A binder for this site on the SWIM-type domain-containing protein from Pseudovibrio exalbescens has to satisfy several kinds of chemistry at once. The target's helices present valine, leucine and aromatic side chains, which favor burial, among glutamines and glutamates, which need water or polar partners. Beside them, a strand offers backbone groups for hydrogen bonding.

Target sequence: MPSFTFDLKPQNERQQRVHVVYGPGTFSMICSCGSRTVCRHMVSLLAAETEQLTSNNAQELEMVVAQFKAEVVPVYQQQVKDEEIA

Starting nanobody (VHH): QVQLQESGGGLVQAGGSLRLSCAASGSTLSNYYVGWYRQAPGKEREQVAGIFSYAVIYYADSVKGRFTISRDNDTVYLQMNSLKPEDTAVYYCAAPLLGATMPTRTPVYWGQGTQVTVSS

Co-folded model of the target and the binder:
Amino acid sequence: MPSFTFDLKPQNERQQRVHVVYGPGTFSMICSCGSRTVCRHMVSLLAAETEQLTSNNAQELEMVVAQFKAEVVPVYQQQVKDEEIA
Amino acid sequence: QVQLQESGGGLVQAGGSLRLSCAASGSTLSNYYVGWYRQAPGKEREQVAGIFSYAVIYYADSVKGRFTISRDNDTVYLQMNSLKPEDTAVYYCAAPLLGATMPTRTPVYWGQGTQVTVSS
């Protein structure tokens, strides 16, 4: 399964690092900040904020964002379509 | 708990413009994939646009070039130009919360909807 590491601008003088893994039916991120939910660093990656990167892998970020758009977004779109509105 | 409120709907002549707003209370929308959806009578609900943070992720083909999604900190907008009678629908904003492992089942927050009616 594809796996990527991105270094981001330091926060509170700490280097921040996000690991991204994806494969069939899964898309997972782990951030050095310790968050168990989507954090600001993960948001920066999914929003394609390349100015936040300190690693030299903006092309890999493009692959990650493309995977998010292709495989993750449609599932949330379908979830919203399927929910009943009162 | 997050609550969403749409505003900006109304009656407009074909070719006209409207700007919809989706304001959040209780939280910012930074961790949410915010979308505008519409449903016309007798039709299935469809997503017309979606935004994550400040990145536009999606437009439906039927609205490309006419609709623009954007945001500030806690409000998401849909600028609708060159409106057509077939754009007539109730428009909803909806915001699924993203988990660190995706996709997962997560809460979806909704507005009440705002009517857009485009007369010929």

All structures and binding outcomes here come from computed predictions of the interface, and none is measured. Residues are numbered sequentially along each chain, without an antibody numbering scheme. Each trial makes one replacement in the parent sequence, the best design up to that point, and is compared with it.

## Trial 1: position 54

With arginine in place of the binder's Tyr54, in CDR2, predicted affinity rises sharply. The tyrosine has no consistent target contact, while the arginine lightly brushes the target's Ala47, Ala48, Glu49 and Glu51. A positive charge plausibly suits this acidic patch, though such slight contact hardly explains so large a gain. Elsewhere, the binder's Tyr33 gains a hydrogen bond to target Gln77 and its Ser53 gains one to the Leu46 backbone, while a few other contacts disappear. Arg54 enters the parent sequence.

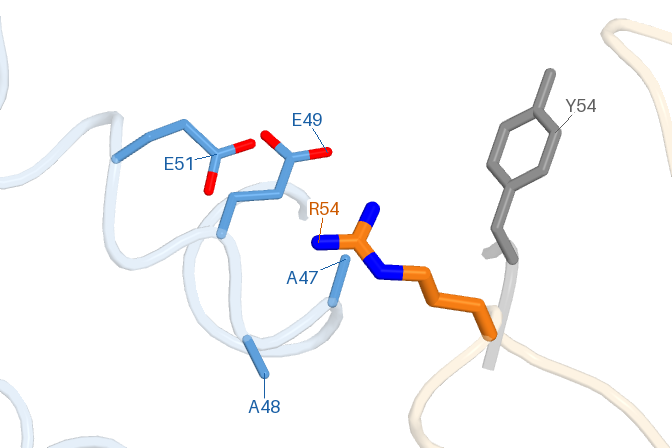
Arginine (orange) in place of Tyr54 (gray), with the old binder laid onto the new pose and target Ala47, Ala48, Glu49 and Glu51 in blue. The close-ups each come from a single predicted structure, whose polar contacts are dashed; the description keeps to bonds found in a majority of the models.

## Trial 2: position 98

Lysine in place of Leu98, in CDR3, makes a much poorer predicted binder. The leucine rests against the target's Phe68 and Tyr76. The lysine keeps Tyr76 but exchanges Phe68 for Val38, and the binder's neighboring Gly99 loses its backbone hydrogen bond to Tyr76. Holding a charge in these nonpolar surroundings is probably costly. Leucine stays.

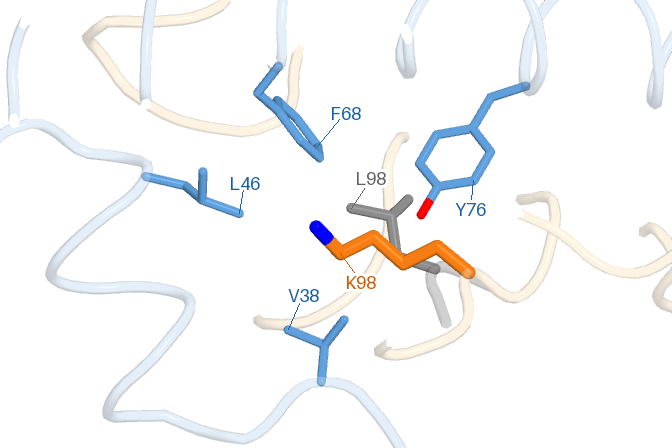
Lysine in place of Leu98, with target Val38, Leu46, Phe68 and Tyr76.

## Trial 3: position 103

Tyrosine in place of Pro103, in CDR3, is predicted to be deleterious. Proline lies against the target's Val75, whereas tyrosine meets Gly25 and Thr26 instead. The binder's Arg105 gains a salt bridge to target Glu83, but giving up the valine contact and proline's restraint on the loop may cost more. The parent sequence keeps proline.

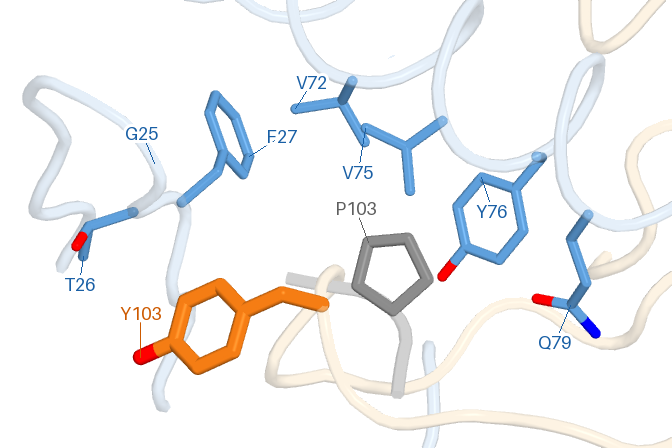
Tyrosine in place of Pro103, with target Gly25, Thr26 and Val75 among the residues drawn.

## Trial 4: position 56

Lysine in place of Val56, in CDR2, is expected to hurt badly. Valine nestles against the target's Phe68 and Lys69. The variant has no reliable pose, so its contacts cannot be read, but a long cation would plausibly sit poorly beside both a nonpolar ring and another lysine. Valine is retained.

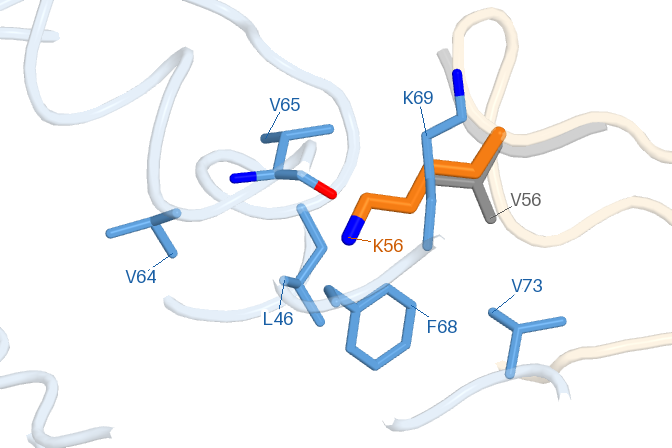
Lysine in place of Val56, laid onto the earlier design's pose, near target Phe68 and Lys69.

## Trial 5: position 96

The modelled interaction gets weaker with aspartate in place of Pro96, in CDR3. Both residues contact the target's Tyr76 and Val80, so the likely problem is a carboxylate shielded from water against a nonpolar surface. The framework contacts also shift: the binder's Arg45 and Tyr92 leave target Ile85, and Arg45 pairs with Glu84. The replacement is dropped.

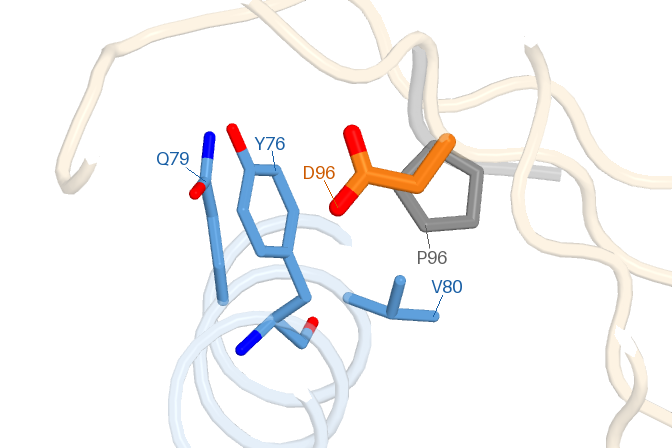
Aspartate in place of Pro96, with target Tyr76, Gln79 and Val80.

## Trial 6: position 33

With glutamate in place of Tyr33, in CDR1, predicted affinity falls steeply. Tyrosine covers the target's Val73 and Gln77 and hydrogen-bonds to the glutamine. No dependable pose emerges for the variant. Glutamate presumably cannot supply the ring's broad nonpolar face, and it brings a charge close to the valine. Tyr33 remains.

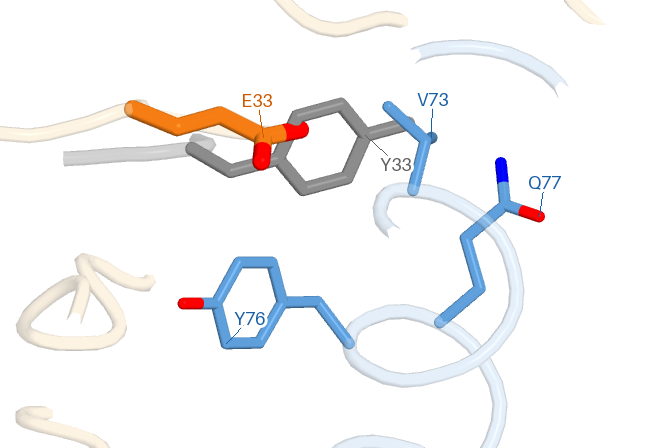
Glutamate in place of Tyr33, with target Val73, Tyr76 and Gln77.

## Trial 7: position 53

Threonine in place of Ser53, in CDR2, gives a better predicted binder. Serine hydrogen-bonds to the backbone of target Leu46 and touches Ala47. Threonine preserves both interactions and also presses against Leu46. Its extra methyl group probably adds nonpolar contact without sacrificing the hydroxyl. Thr53 joins Arg54 in the parent sequence.

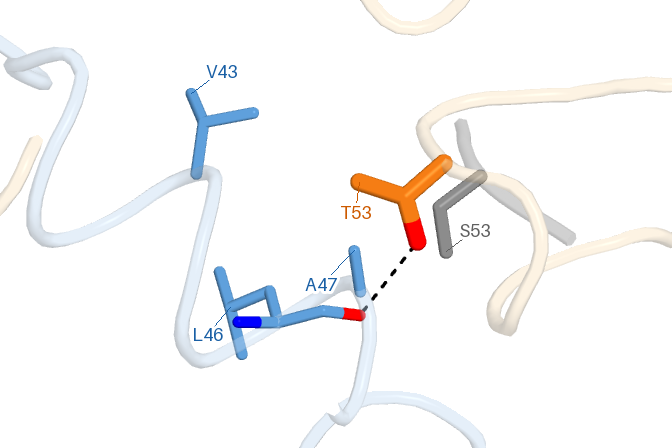
Threonine in place of Ser53, with target Val43, Leu46 and Ala47.

## Trial 8: position 100

Histidine in place of Ala100, in CDR3, is predicted to be neutral. Alanine pairs backbone to backbone with the target's Met29 and contacts Met42. Histidine does the same, adding contact with Thr37 and hydrogen bonds to the Met29 and Arg36 backbones. The new bonds may only repay the cost of taking these polar groups out of water. Alanine stays.

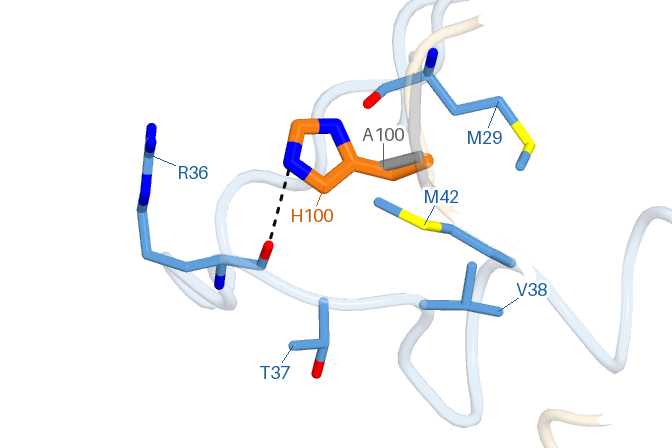
Histidine in place of Ala100, with target Met29, Arg36, Thr37 and Met42.

## Trial 9: position 100

Glutamate in place of Ala100 weakens the modelled interaction. The backbone pairing with target Met29 survives, but the side chain leaves Met42 for Arg36, without forming a salt bridge. The binder also loses hydrogen bonds from Gly99 to Tyr76, Thr101 to Ser28 and Thr106 to Gln79. Unlike histidine, glutamate seems to unsettle the surrounding loop, and it is not kept.

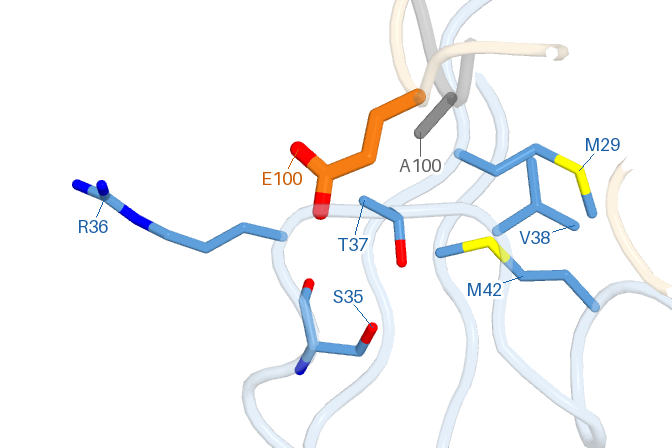
Glutamate in place of Ala100, with target Met29, Arg36 and Met42 among its neighbors.

## Trial 10: position 96

Predicted affinity holds about level with alanine in place of Pro96. Proline's contacts with the target's Tyr76 and Val80 shrink to a faint touch on Tyr76. The proline ring thus appears dispensable, which supports charge as the reason for the aspartate result. With nothing gained, Pro96 remains.

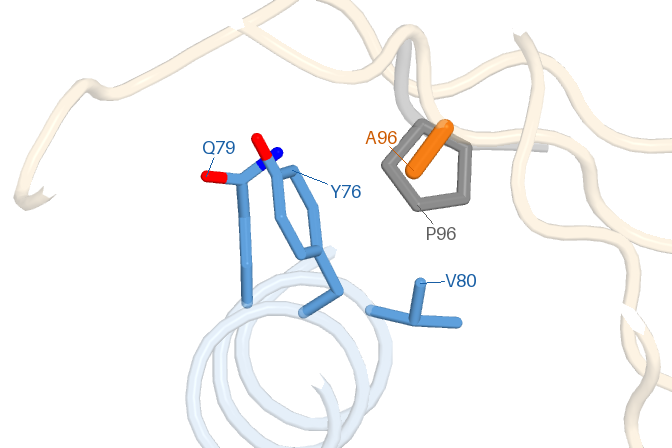
Alanine in place of Pro96, with target Tyr76, Gln79 and Val80.

## Trial 11: position 102

Tyrosine in place of Met102, in CDR3, leaves the modelled interaction essentially unchanged. Methionine lies along the target's Val72, Val75 and Tyr76 and pairs with the Phe27 backbone. Tyrosine keeps the pairing and the valines, trading Tyr76 for Gly25, Thr26 and Phe27, while the binder's Thr106 loses a hydrogen bond to Gln79. Either bulky side chain apparently covers the valines adequately. Methionine is retained.

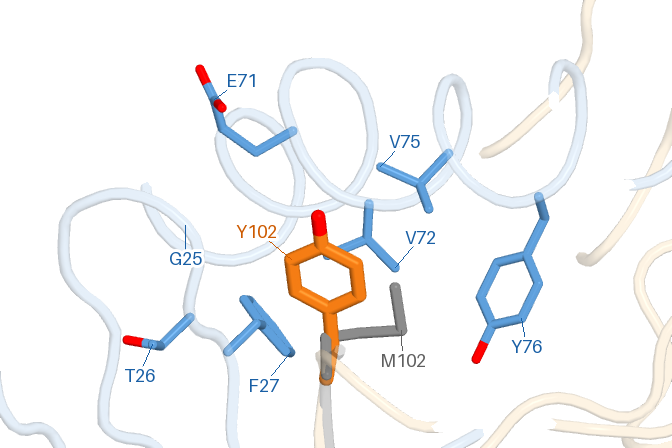
Tyrosine in place of Met102, with target Gly25, Thr26, Phe27, Val72, Val75 and Tyr76.

## Trial 12: position 33

Histidine in place of Tyr33 is expected to hurt. It still contacts the target's Val73 but loses both the packing and the hydrogen bond with Gln77. The smaller ring probably does only part of tyrosine's job, which fits a milder penalty than glutamate's. The parent sequence is unchanged.

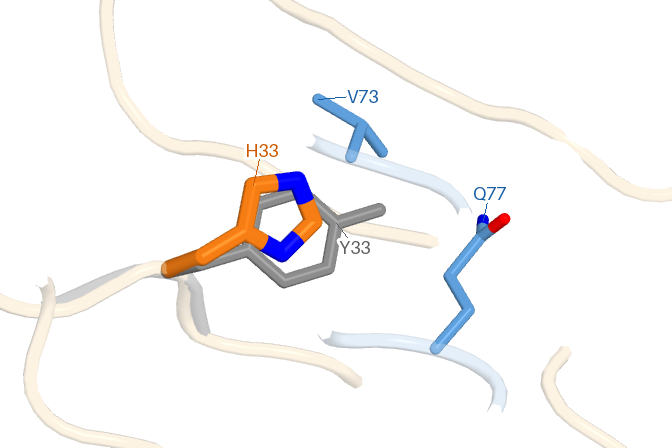
Histidine in place of Tyr33, with target Val73 and Gln77.

## Trial 13: position 58

Asparagine in place of Tyr58, in CDR2, yields a comparable predicted binder. Tyrosine only grazes the target's Gln77, and asparagine is similarly peripheral to Val73 and Gln77. The binder's Tyr33 picks up contact with Tyr76, to no evident benefit. The ring at position 58 seems to contribute little, but the replacement offers no advantage and is set aside.

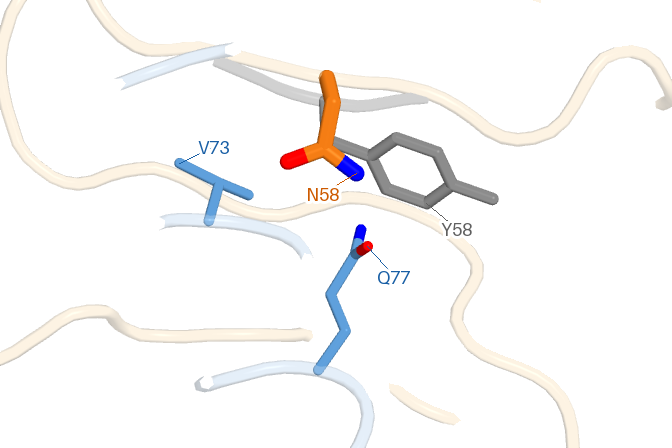
Asparagine in place of Tyr58, with target Val73 and Gln77.

## Trial 14: position 98

Phenylalanine in place of Leu98 lowers predicted affinity. In the current parent sequence leucine contacts the target's Tyr76, and phenylalanine reaches Phe68 as well, so the contacts do not explain the loss. Considered alongside lysine, the result suggests that both shape and nonpolar character matter, with a rigid ring fitting less well than leucine. Leu98 stays.

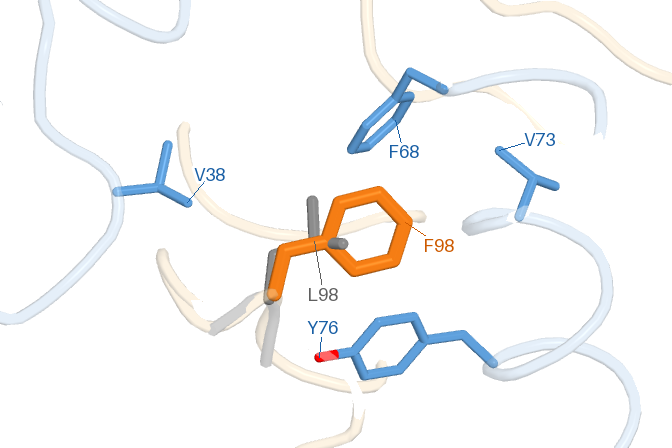
Phenylalanine in place of Leu98, with target Val38, Phe68, Val73 and Tyr76.

## Trial 15: position 54

Tyrosine in place of Arg54, restoring the starting residue, is predicted to be neutral. By now arginine forms a salt bridge with target Glu51 and a hydrogen bond to the Ala47 backbone. Tyrosine makes no lasting contact, and the binder's Thr106 loses a hydrogen bond to Gln79. The contacts do not reconcile this outcome with the large gain in trial 1. Arginine's value may depend on context, since Thr53 has arrived next door in the meantime. Arg54 is kept.

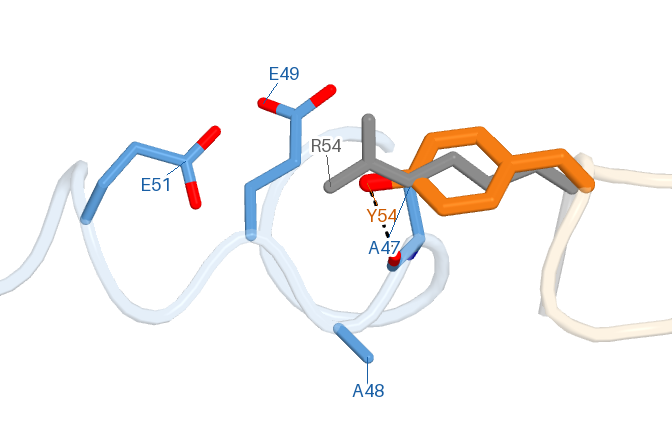
Tyrosine in place of Arg54, with target Ala47, Ala48, Glu49 and Glu51.

## Trial 16: position 33

The modelled interaction gets far weaker with lysine in place of Tyr33. The variant cannot be placed on the target with confidence, so nothing can be said of what succeeds tyrosine's contacts with Val73 and Gln77. Charges of both signs fare badly here and histidine falls short, suggesting a need for a large, uncharged ring that can reach the glutamine. Tyrosine is retained.

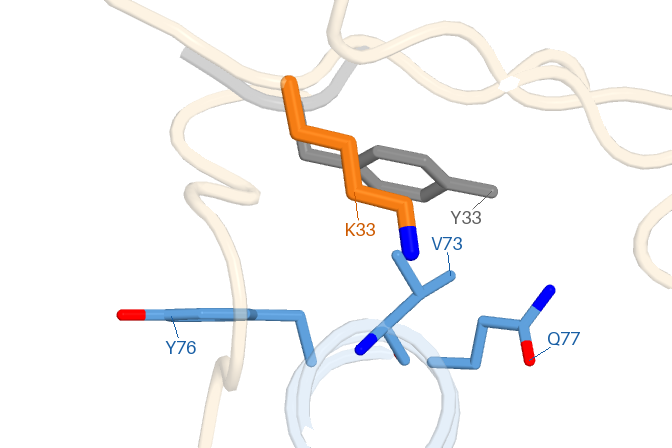
Lysine in place of Tyr33, laid onto the earlier design's pose, with target Val73, Tyr76 and Gln77.

## Trial 17: position 58

Arginine in place of Tyr58 makes a poorer predicted binder. It lies more firmly against the target's Gln77 than tyrosine does, yet forms no hydrogen bond or salt bridge. Since neutral asparagine is tolerated, an unpaired charge is a possible cause, though the contacts do not settle it. The replacement is discarded.

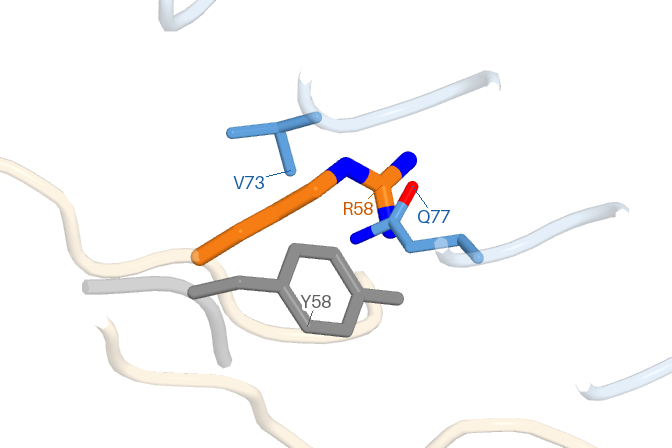
Arginine in place of Tyr58, with target Val73 and Gln77.

## Trial 18: position 99

Serine in place of Gly99, in CDR3, is predicted to be beneficial. Both residues hydrogen-bond through their backbone to the target's Tyr76, and the binder's Val108 loses contact with Val80, so no new contact accounts for the gain. Serine is less flexible than glycine and may help hold the loop in its bound shape. Ser99 enters the parent sequence.

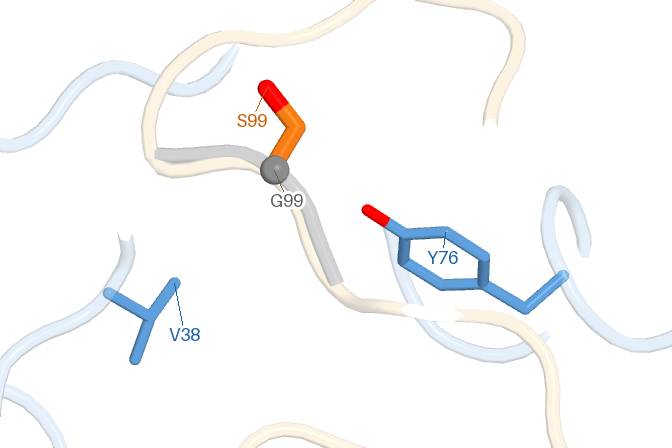
Serine in place of Gly99, with target Val38 and Tyr76.

## Trial 19: position 104

With arginine in place of Thr104, in CDR3, predicted affinity scarcely moves. Each side chain makes only glancing contact with the target's Gln79. The position probably faces mostly solvent, where a charge costs little and gains little. Threonine stays.

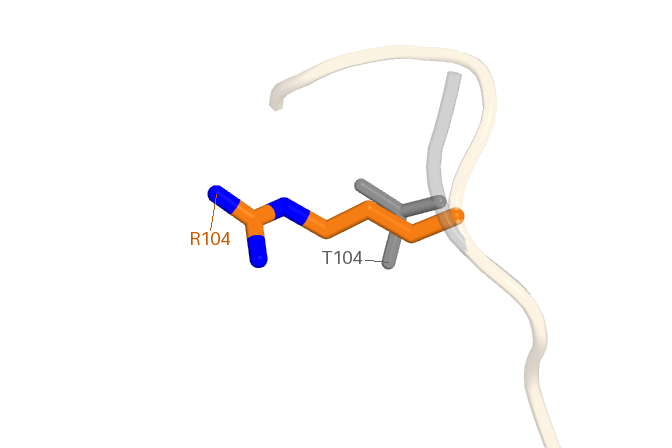
Arginine in place of Thr104, with no target residue close enough to be drawn.

## The final design

The best design overall carries threonine in place of Ser53, arginine in place of Tyr54 and serine in place of Gly99. It is a far better predicted binder than the starting nanobody, and its interface is modelled with confidence.

Final sequence: QVQLQESGGGLVQAGGSLRLSCAASGSTLSNYYVGWYRQAPGKEREQVAGIFTRAVIYYADSVKGRFTISRDNDTVYLQMNSLKPEDTAVYYCAAPLLSATMPTRTPVYWGQGTQVTVSS

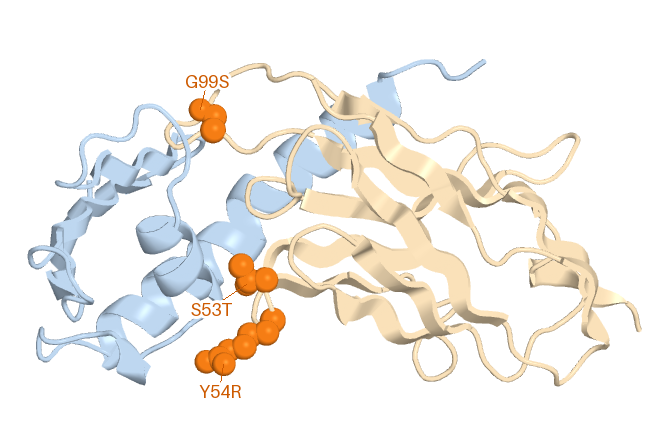
The whole final complex, with the target pale blue, the binder pale orange and the side chains that differ from the start as orange spheres.

## What this target wants

The predictions favor uncharged, well-fitted side chains against the target's helices. These include tyrosine at binder position 33 for Val73 and Gln77, valine at 56 for Phe68 and Lys69, and leucine at 98 for Phe68 and Tyr76. Position 96 accepts proline or alanine. In CDR2, threonine at 53 combines a hydrogen bond with packing at target Leu46. Arginine at 54 can pair with Glu51, although its predicted benefit is inconsistent.

In CDR3, binder positions 100 and 102 pair with the backbone of target Met29 and Phe27, accepting alanine or histidine at 100 and methionine or tyrosine at 102. Serine is favored over glycine at 99, and proline over tyrosine at 103. The binder's Asn31, Phe52 and framework residues Tyr37, Arg45, Gln47, Tyr92 and Trp110 also contact the target, but their preferences are untested.

The predictions argue most strongly against the charged replacements tried at binder positions 33, 56 and 98, and also against acids at 96 and 100 and arginine at 58. Charge is accommodated at the margins, at 54 and 104. Extra contact alone is a poor guide: phenylalanine at 98 and histidine at 100 both touch more of the target without raising predicted affinity.